Engineer: The target is holo-[acyl-carrier-protein] synthase from Actinomycetota: MQVVTGIDVVEVERFRTVLLRTPTLAERVFTEAERDSAKGRPAQLAGRFAVKEAALKALGVGIGAVPLRELEVVSDPSGAPRLELGPGARALADRRGWSSVSCSISHERSVAVAVVVALVV

The starting nanobody, numbered sequentially, is: QVKLQESGGGLVQPGGSLRLSCASSVPNLAYYSLGWYRQAPGKQRELVAGITIIFRTAYADSVKGRFTISRDDAKNTVFLQMNSLTTEDTAVYYCNAKDVTKRPVAEYWGQGTQVTVSS

Computed backbone of the complex, before any changes:
């Protein structure tokens, strides 16, 4: 049994600026559920984006290997984030031997940080 | 469908500068992760600089501090500013674009532009 990890940091103001410049980008990167749970807050979306990037790192692949919408960050009632994998992402994770995955997000004014941890069997 | 065309290469003396441009025919470059790669004779193609859809940049160690990648999505163009050039930078430079929002990932390459650094 092994553990693989990915970590990513997203600068919130830069992220906000990109979304303002390209209004349709949020729809291509995030699911409706992700956008709804973020309530239009750039820091929340930046955190979810950081999870997606961290997940790619944990999978050992580059950006573009999996559609970003398939690396979905959902929230439980307590607000805790969970990573849900769409079909292509699940297939890749299965090939990598992933048996479970967890994530965490933290914010500090200007940045969002995310970590993804997976057990490999 | 996507056409990438590099320009700005040429002959330059050591210590000099060049600015590469890559024009794209896509309707909206903002959905693309972009990069510059280079290949010297007898070597494998290597990443020089990348810039993501959120303008995060990454550079090869050999070019950090000397090269700057940037993108102008309104002009569908990506740039590579190359300063303090050395003979080790001599290579064909290629533009790369990946649509990170699609399945399967669509990846495109330009034809390349020659950069030669010699005295």
């Amino acid at each position: 049994m092994q553990v693989v990890t990915g970590i990513d940091v997203v600068e919130v103001e830069r992220f906000r600026t990109v979304l303002l410049r390209t209004p349709t980008l949020a729809e291509r990167v995030f699911t409706e559920a992700e956008r709804d749970s973020a309530k239009g807050r750039p820091a929340q979306l930046a955190g979810r984006f950081a999870v997606k990037e961290a997940a790619l790192k944990a999978l050992g692949v580059g950006i573009g290997a999996v559609p970003l919408r398939e690396l979905e960050v959902v929230s439980d009632p307590s607000g805790a984030p969970r990573l849900e994998l769409g079909p292509g992402a699940r297939a890749l994770a299965d090939r990598r031997g992933w048996s479970s995955v967890s994530c965490s997000i933290s914010h500090e004014r200007s940045v969002a940080v995310a970590v993804v941890v997976a057990l490999v069997v | 469908q996507v056409k990438l065309q590099e320009s700005g290469g040429g002959l330059v003396q050591p210590g000099g500068s060049l600015r590469l441009s890559c024009a794209s025919s896509v309707p909206n470059l903002a959905y693309y992760s972009l990069g510059w790669y280079r290949q010297a004779p007898g070597k494998q193609r290597e990443l020089v600089a990348g810039i993501t859809i959120i303008f995060r940049t990454a550079y090869a160690d050999s070019v950090k501090g000397r090269f700057t990648i940037s993108r102008d999505d309104a002009k569908n163009t990506v740039f590579l500013q190359m300063n303090s050039l050395t003979t080790e930078d001599t290579a064909v430079y290629y533009c790369n674009a990946k649509d990170v929002t699609k399945r399967p990932v669509a990846e495109y390459w330009g034809q390349g532009t020659q950069v030669t650094v010699s005295s």

Analyst: All structures and outcomes here are computed predictions about the binding interface, not measurements.

Engineer: In the binder's CDR3, Thr101 hydrogen-bonds to and rests against target Arg28. Does T101V outperform the starting design?

Analyst: No, it is predicted to underperform, with no reliable pose. Valine is similar in shape but lacks the hydroxyl, so the hydrogen bond probably matters.

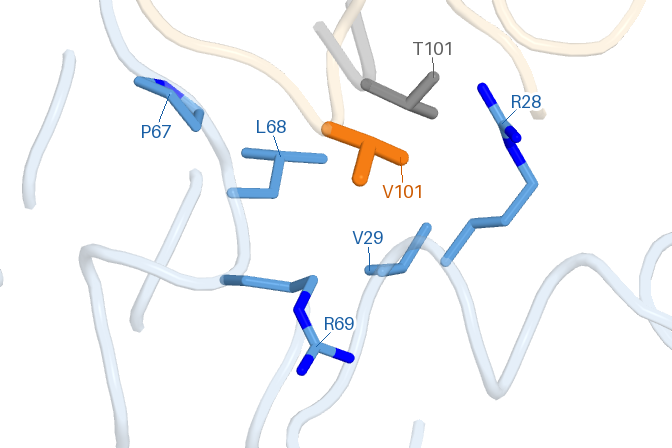
T101V near target Arg28, with the old side chain gray, the new one orange and target residues blue. Each close-up shows one of several predicted models, with close polar atoms joined by dashes; the text follows the consensus of the predictions, so the two can differ.

Engineer: Tyr31 in CDR1 lies against target Thr22, Leu25 and Arg28 and hydrogen-bonds to Thr24. Would Y31A improve our hit?

Analyst: No, it is a predicted setback, and the pose becomes uncertain. A methyl group probably cannot cover the surface the ring does.

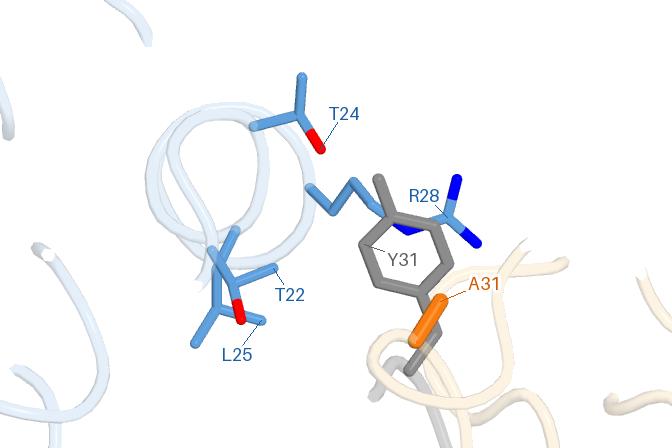
Y31A near target Thr22, Thr24, Leu25 and Arg28.

Engineer: Would Y31D, replacing that same ring, make binding worse or better?

Analyst: Far worse, by prediction, again without a dependable pose. Although target Arg28 is nearby, aspartate likely loses the packing and puts a charge against nonpolar Leu25.

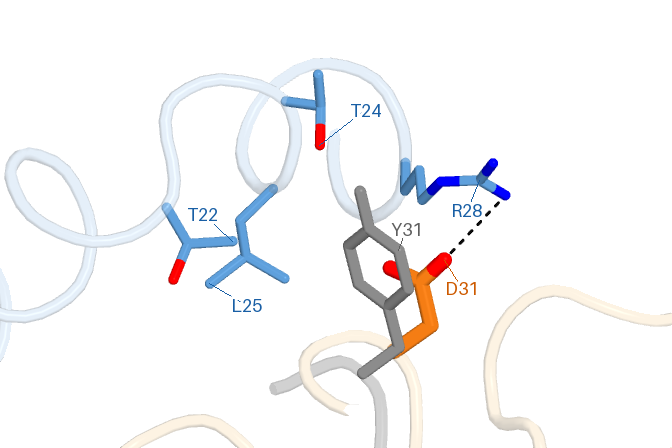
Y31D near target Thr22, Thr24, Leu25 and Arg28.

Engineer: Ala58 in CDR2 has no steady target contact. Does A58E outperform the starting design?

Analyst: Yes, by a large predicted margin, making it the best design so far. Glu58 packs against target Ile63, while binder Lys98 gains a hydrogen bond to that residue's backbone and contact with Gly64. A few contacts elsewhere lapse, but the longer side chain may help secure this target loop.

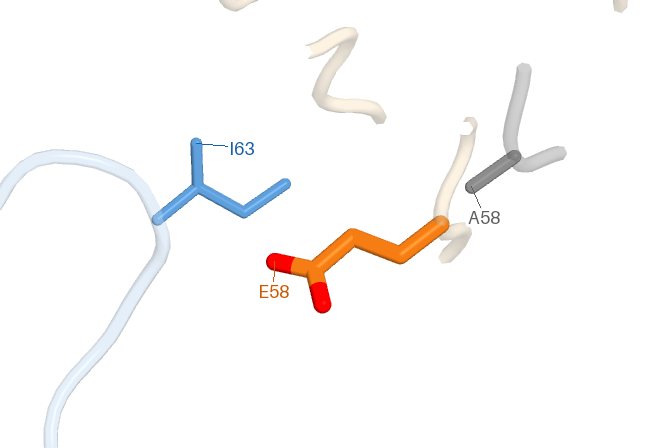
A58E near target Ile63.

Engineer: With Glu58 kept, CDR2's Arg56 forms salt bridges with target Asp8 and Glu53, near the like charge of Lys57. Would R56Y be an improvement?

Analyst: No, a large predicted setback. Tyrosine packs on target Val9, Val10 and Arg14 and makes backbone hydrogen bonds, but the salt bridges go, as does binder Lys98's hydrogen bond. The rigid ring may fit only by disturbing its neighbours.

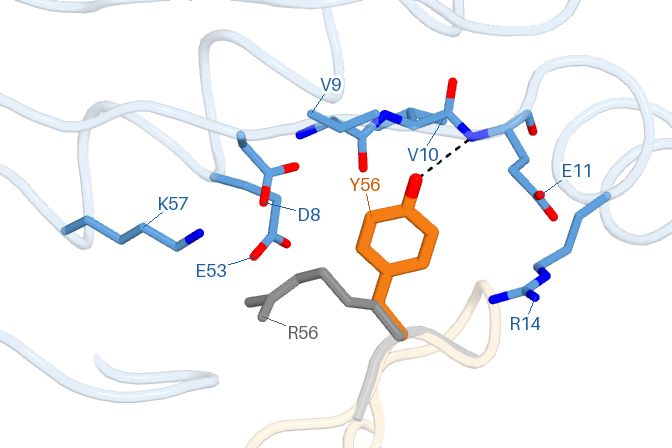
R56Y near target Asp8, Val9, Val10, Arg14 and Glu53.

Engineer: Also in CDR2, Gly50 grazes target Ile63 and Phe55 rests on Val18. Is G50S/F55Y worse or better?

Analyst: Far worse in the predictions. Tyr55 keeps target Val18 and adds a hydrogen bond to Arg21, but Ser50 has no steady contact, and binder Thr52 and Lys98 lose contacts with Ile63. That loss may outweigh the new bond, though neither change is isolated.

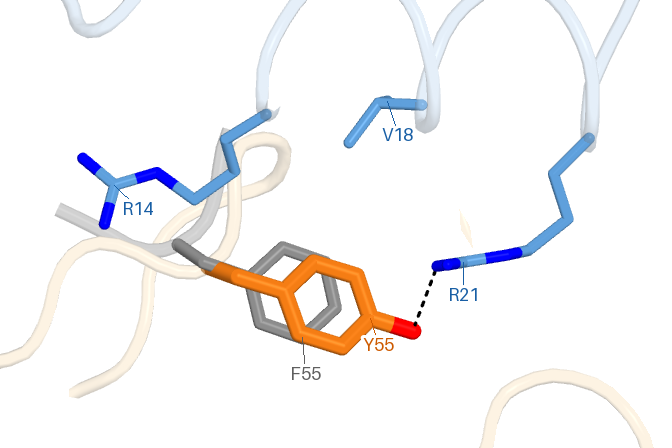
F55Y near target Arg14, Val18 and Arg21.

Engineer: Thr101 holds target Arg28, and CDR3's Arg103 lies on Pro67 and Glu70, close to Arg69. Does T101R/R103L outperform the best design so far?

Analyst: No, it is predicted to underperform badly, with no trustworthy pose. Arg101 would put a positive charge beside target Arg28, a plausible cause, but Leu103 could contribute.

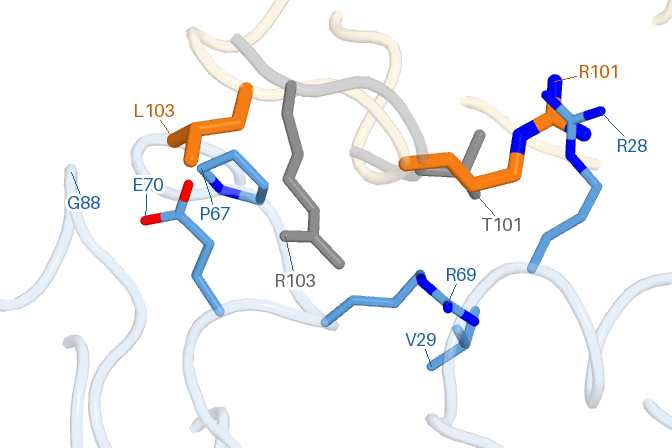
T101R/R103L laid onto the earlier design's pose, near target Arg28, Pro67, Arg69 and Glu70.

Engineer: Ser33 in CDR1 brushes target Ile63 and Gly64. Val100 in CDR3 packs on Gly64 and Leu68, with a backbone hydrogen bond to Leu68. Would S33T/V100P improve our hit?

Analyst: No, it is a predicted setback. Thr33 packs on target Ile63 and Pro100 keeps valine's contacts, but binder Ala30 leaves Thr22 and Lys98 loses its hydrogen bond. The contacts don't clearly explain the result.

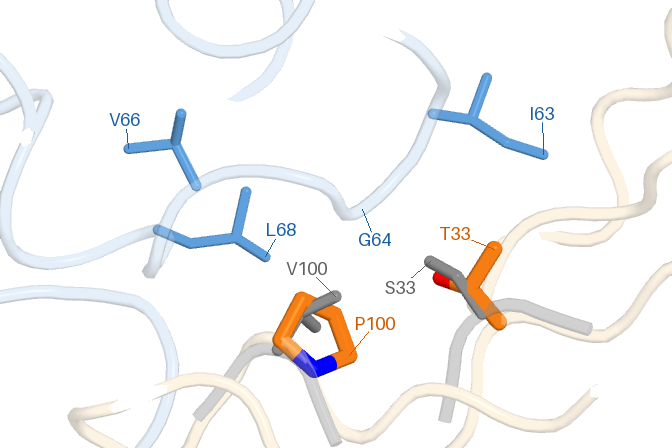
S33T/V100P near target Ile63, Gly64 and Leu68.

Engineer: Thr52 in CDR2 sits against target Ile63. Would T52V make binding worse or better?

Analyst: Far worse, as modelled, and no pose is convincing. Valine trades a hydroxyl for a methyl, which suggests this position needs a polar group despite its nonpolar partner.

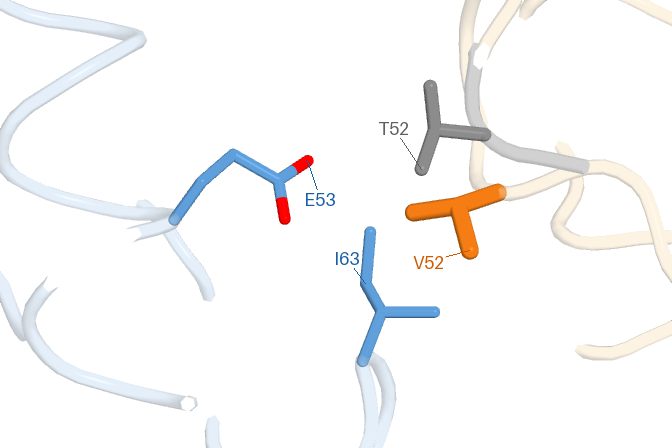
T52V near target Glu53 and Ile63.

Engineer: CDR1's Asn28 just reaches target Thr22, while CDR3's Lys98 hydrogen-bonds to the Ile63 backbone and touches Gly64. Does N28W/K98Y outperform the best design so far?

Analyst: No, it falls far behind in the predictions, without a reliable pose. Either ring might crowd the interface, and their effects can't be separated.

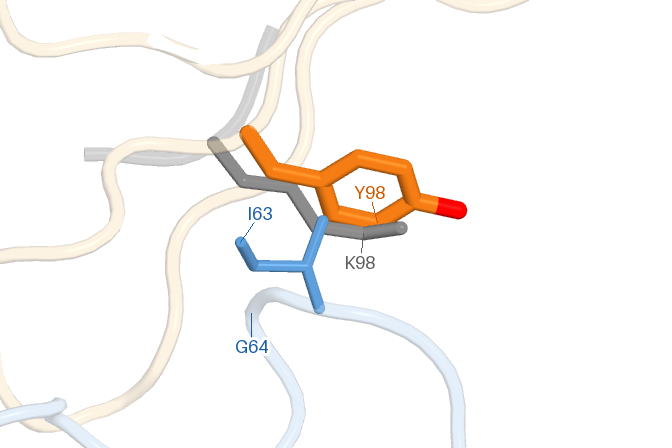
K98Y near target Ile63 and Gly64.

Engineer: Tyr31 now contacts target Thr24, Leu25 and Arg28, and CDR3's Val105 lies on Val66 and Pro67. Would Y31W/V105Y be an improvement?

Analyst: No, a large setback is predicted. Trp31 keeps target Leu25 and Arg28 without the Thr24 hydrogen bond, and Tyr105 moves to Gly64 and Ala65. Binder Thr52 loses Ile63 and Ile53 loses Leu25, so the added bulk may displace CDR2.

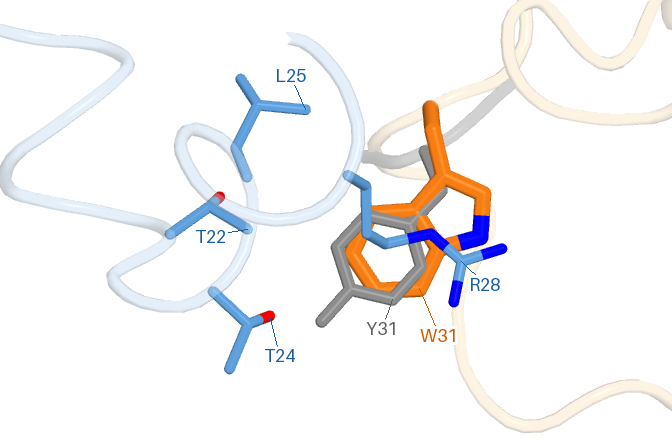
Y31W near target Thr22, Thr24, Leu25 and Arg28.

Engineer: What about K98R/V105P, where lysine holds target Ile63 and Gly64 and valine covers Val66 and Pro67? Worse or better?

Analyst: Predicted to be far worse. Arg98 keeps target Gly64 but not the hydrogen bond, Pro105 only skims Gly64 and Ala65, and binder Arg103 leaves Glu70. Together the changes seem to loosen CDR3's grip on this loop.

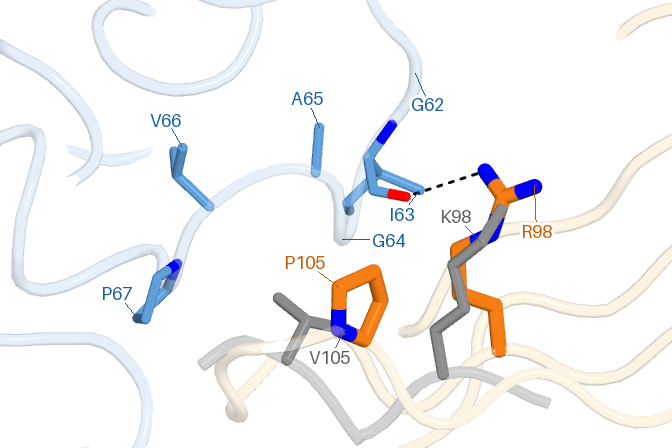
K98R/V105P near the target loop from Gly62 to Pro67.

Engineer: Glu58 touches target Ile63, and Val100 holds Gly64 and Leu68. Does E58Y/V100T outperform the best design so far?

Analyst: No, it underperforms by a wide computed margin. Tyr58 still meets target Ile63. Thr100 keeps the backbone bond but packs on Ile63 and Gly64, giving up Leu68. Binder Ile53 and Ile54 lose Phe49 and Val10 respectively, so weaker nonpolar packing may be responsible.

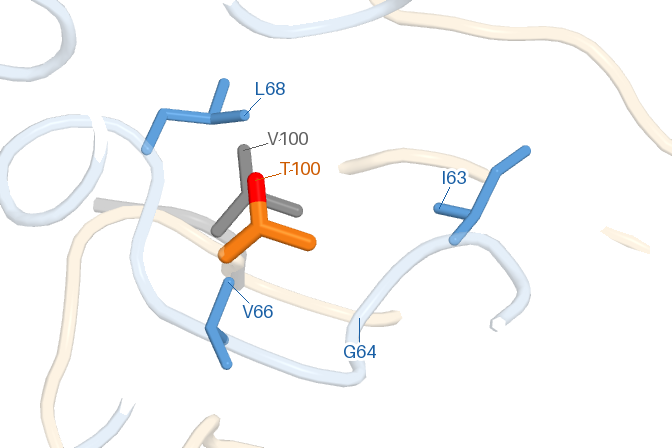
V100T near target Ile63, Gly64, Val66 and Leu68.

Engineer: Tyr31 contacts target Thr24, Leu25 and Arg28, and Arg56 pairs with Asp8 and Glu53. Would Y31A/R56K improve our hit?

Analyst: No, it is a large predicted setback. Lys56 preserves both salt bridges, but Ala31 hardly reaches target Leu25 and Arg28. Since Y31A also hurts alone, the missing ring is the likelier cause.

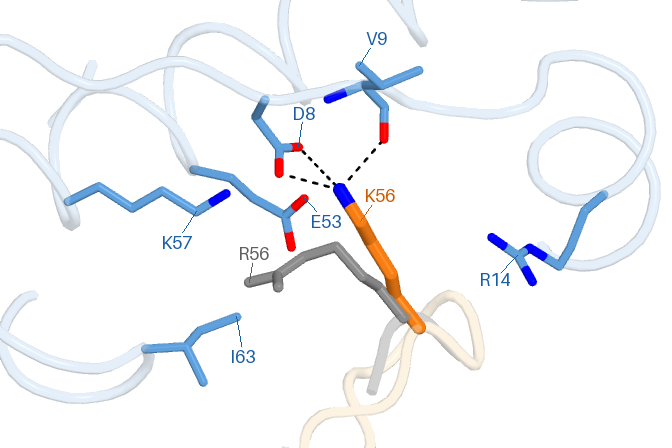
R56K near target Asp8, Val9, Glu53 and Lys57.

Engineer: Ser33 has only slight contact with target Ile63 and Gly64. Would S33D make binding worse or better?

Analyst: Neither, by prediction, so serine stays. Asp33 packs on both and hydrogen-bonds to the Gly64 backbone, but the cost of pulling a charge out of water may cancel that gain.

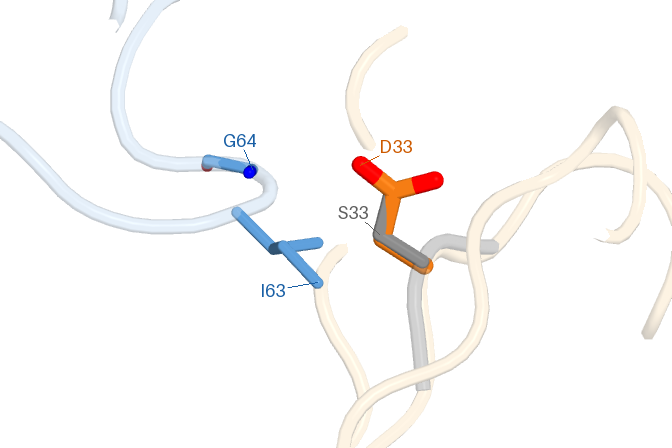
S33D near target Ile63 and Gly64.

Engineer: Tyr31 hydrogen-bonds to target Thr24 and lies on Leu25 and Arg28, while Thr52 touches Ile63. Does Y31F/T52N outperform the best design so far?

Analyst: Yes, it is predicted to, and both changes carry forward. Phe31 packs on target Thr22, Leu25 and Arg28, while Asn52 and binder Ser33 pack on Ile63. The hydrogen bonds from positions 31 and 98 disappear, so neither looks essential. A six-membered ring at 31 and a polar group at 52 may be what counts, though the credit can't be divided.

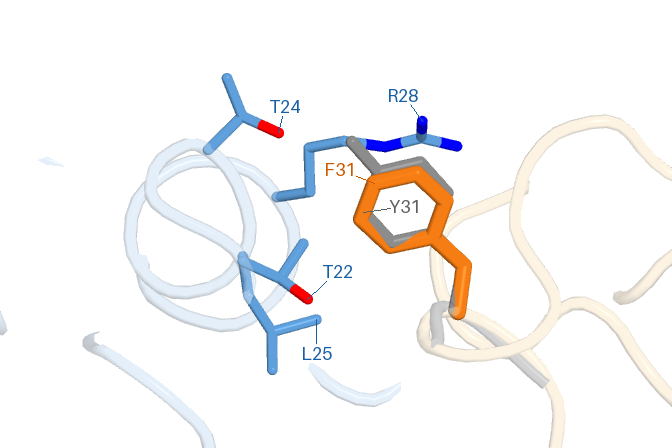
Y31F near target Thr22, Thr24, Leu25 and Arg28.

Engineer: In this design, Arg56 pairs with target Asp8 and hydrogen-bonds to the Val9 backbone, near Lys57. Val105 covers Val66 and Pro67. Would R56Y/V105E be an improvement?

Analyst: No, a large predicted setback. Tyr56 packs on target Val10 and Arg14 and bonds to the Glu11 backbone, while Glu105 finds no steady partner. R56Y already hurts alone, and a charge probably suits valine's nonpolar patch poorly.

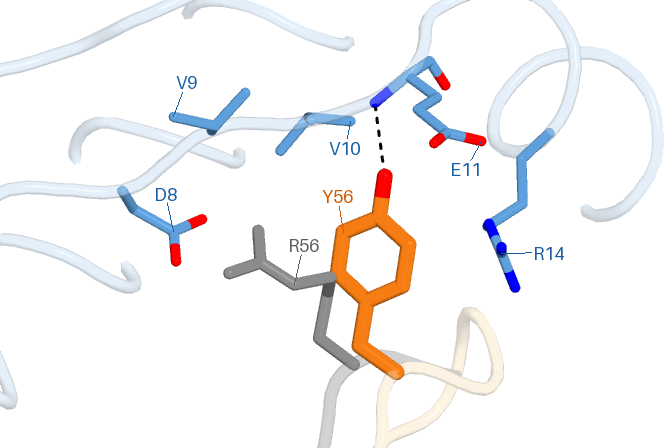
R56Y near target Asp8, Val10, Glu11 and Arg14.

Engineer: Arg56 has those same contacts, and Arg103 lies on target Pro67 and Glu70, near Arg69. Is R56T/R103I worse or better?

Analyst: Better, in the predictions, and both changes are kept. Thr56 only brushes target Arg14 and Ile63, while Ile103 retains Pro67 and Glu70. Binder Ile54 gains Val18, and Glu58 hydrogen-bonds to the Ile63 backbone. Removing positive charges near target Lys57 and Arg69 may help, though neither change is isolated. The salt bridge at 56 appears dispensable, so tyrosine's trouble there is more likely its bulk.

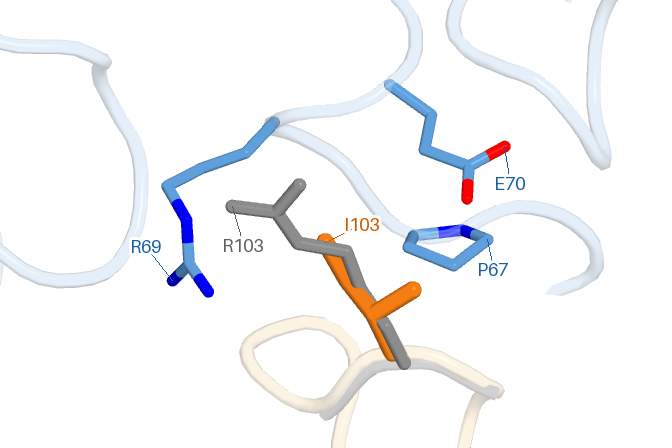
R103I near target Pro67, Arg69 and Glu70.

Engineer: Which design is best overall?

Analyst: The one carrying Y31F/T52N/R56T/A58E/R103I, predicted to be far better than the start, with a confidently modelled interface: QVKLQESGGGLVQPGGSLRLSCASSVPNLAFYSLGWYRQAPGKQRELVAGINIIFTTEYADSVKGRFTISRDDAKNTVFLQMNSLTTEDTAVYYCNAKDVTKIPVAEYWGQGTQVTVSS

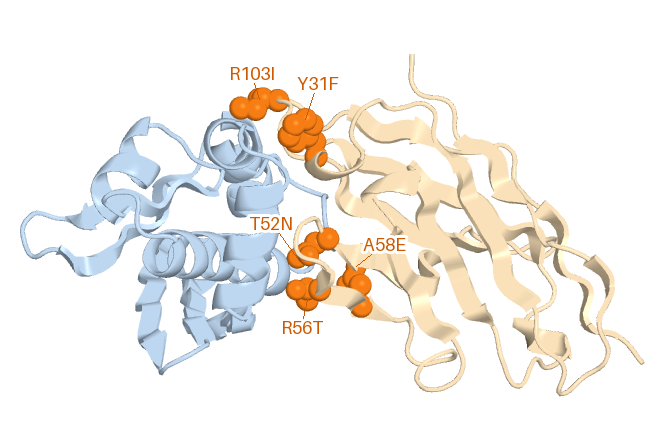
The final complex, with the target pale blue, the binder pale orange and side chains that differ from the start as orange spheres.

Engineer: What does this target want from a binder?

Analyst: The predictions favor nonpolar cover for its helices: binder Phe31 on target Thr22, Leu25 and Arg28, and binder Ile53, Ile54 and Phe55 across Val10, Phe15, Val18, Leu25 and Phe49. Target Arg28 also takes polar partners, a hydrogen bond from binder Thr101 and a salt bridge from Asp99.

Around target Ile63, they favor a small polar residue at binder position 52 and glutamate at 58, the clearest single gain. Along target Gly64 to Glu70, they favor Lys98 and compact nonpolar side chains at 100, 103 and 105, with position 100 bonding backbone to backbone with Leu68.

They disfavor alanine or aspartate at 31, valine at 52 or 101, and tyrosine at 56. Less certainly, because these changes come in pairs, they disfavor large rings at 28, 98 or 105, tryptophan at 31, proline in CDR3 and positive charge facing the target's arginines. An extra hydrogen bond alone is no assurance of better predicted binding.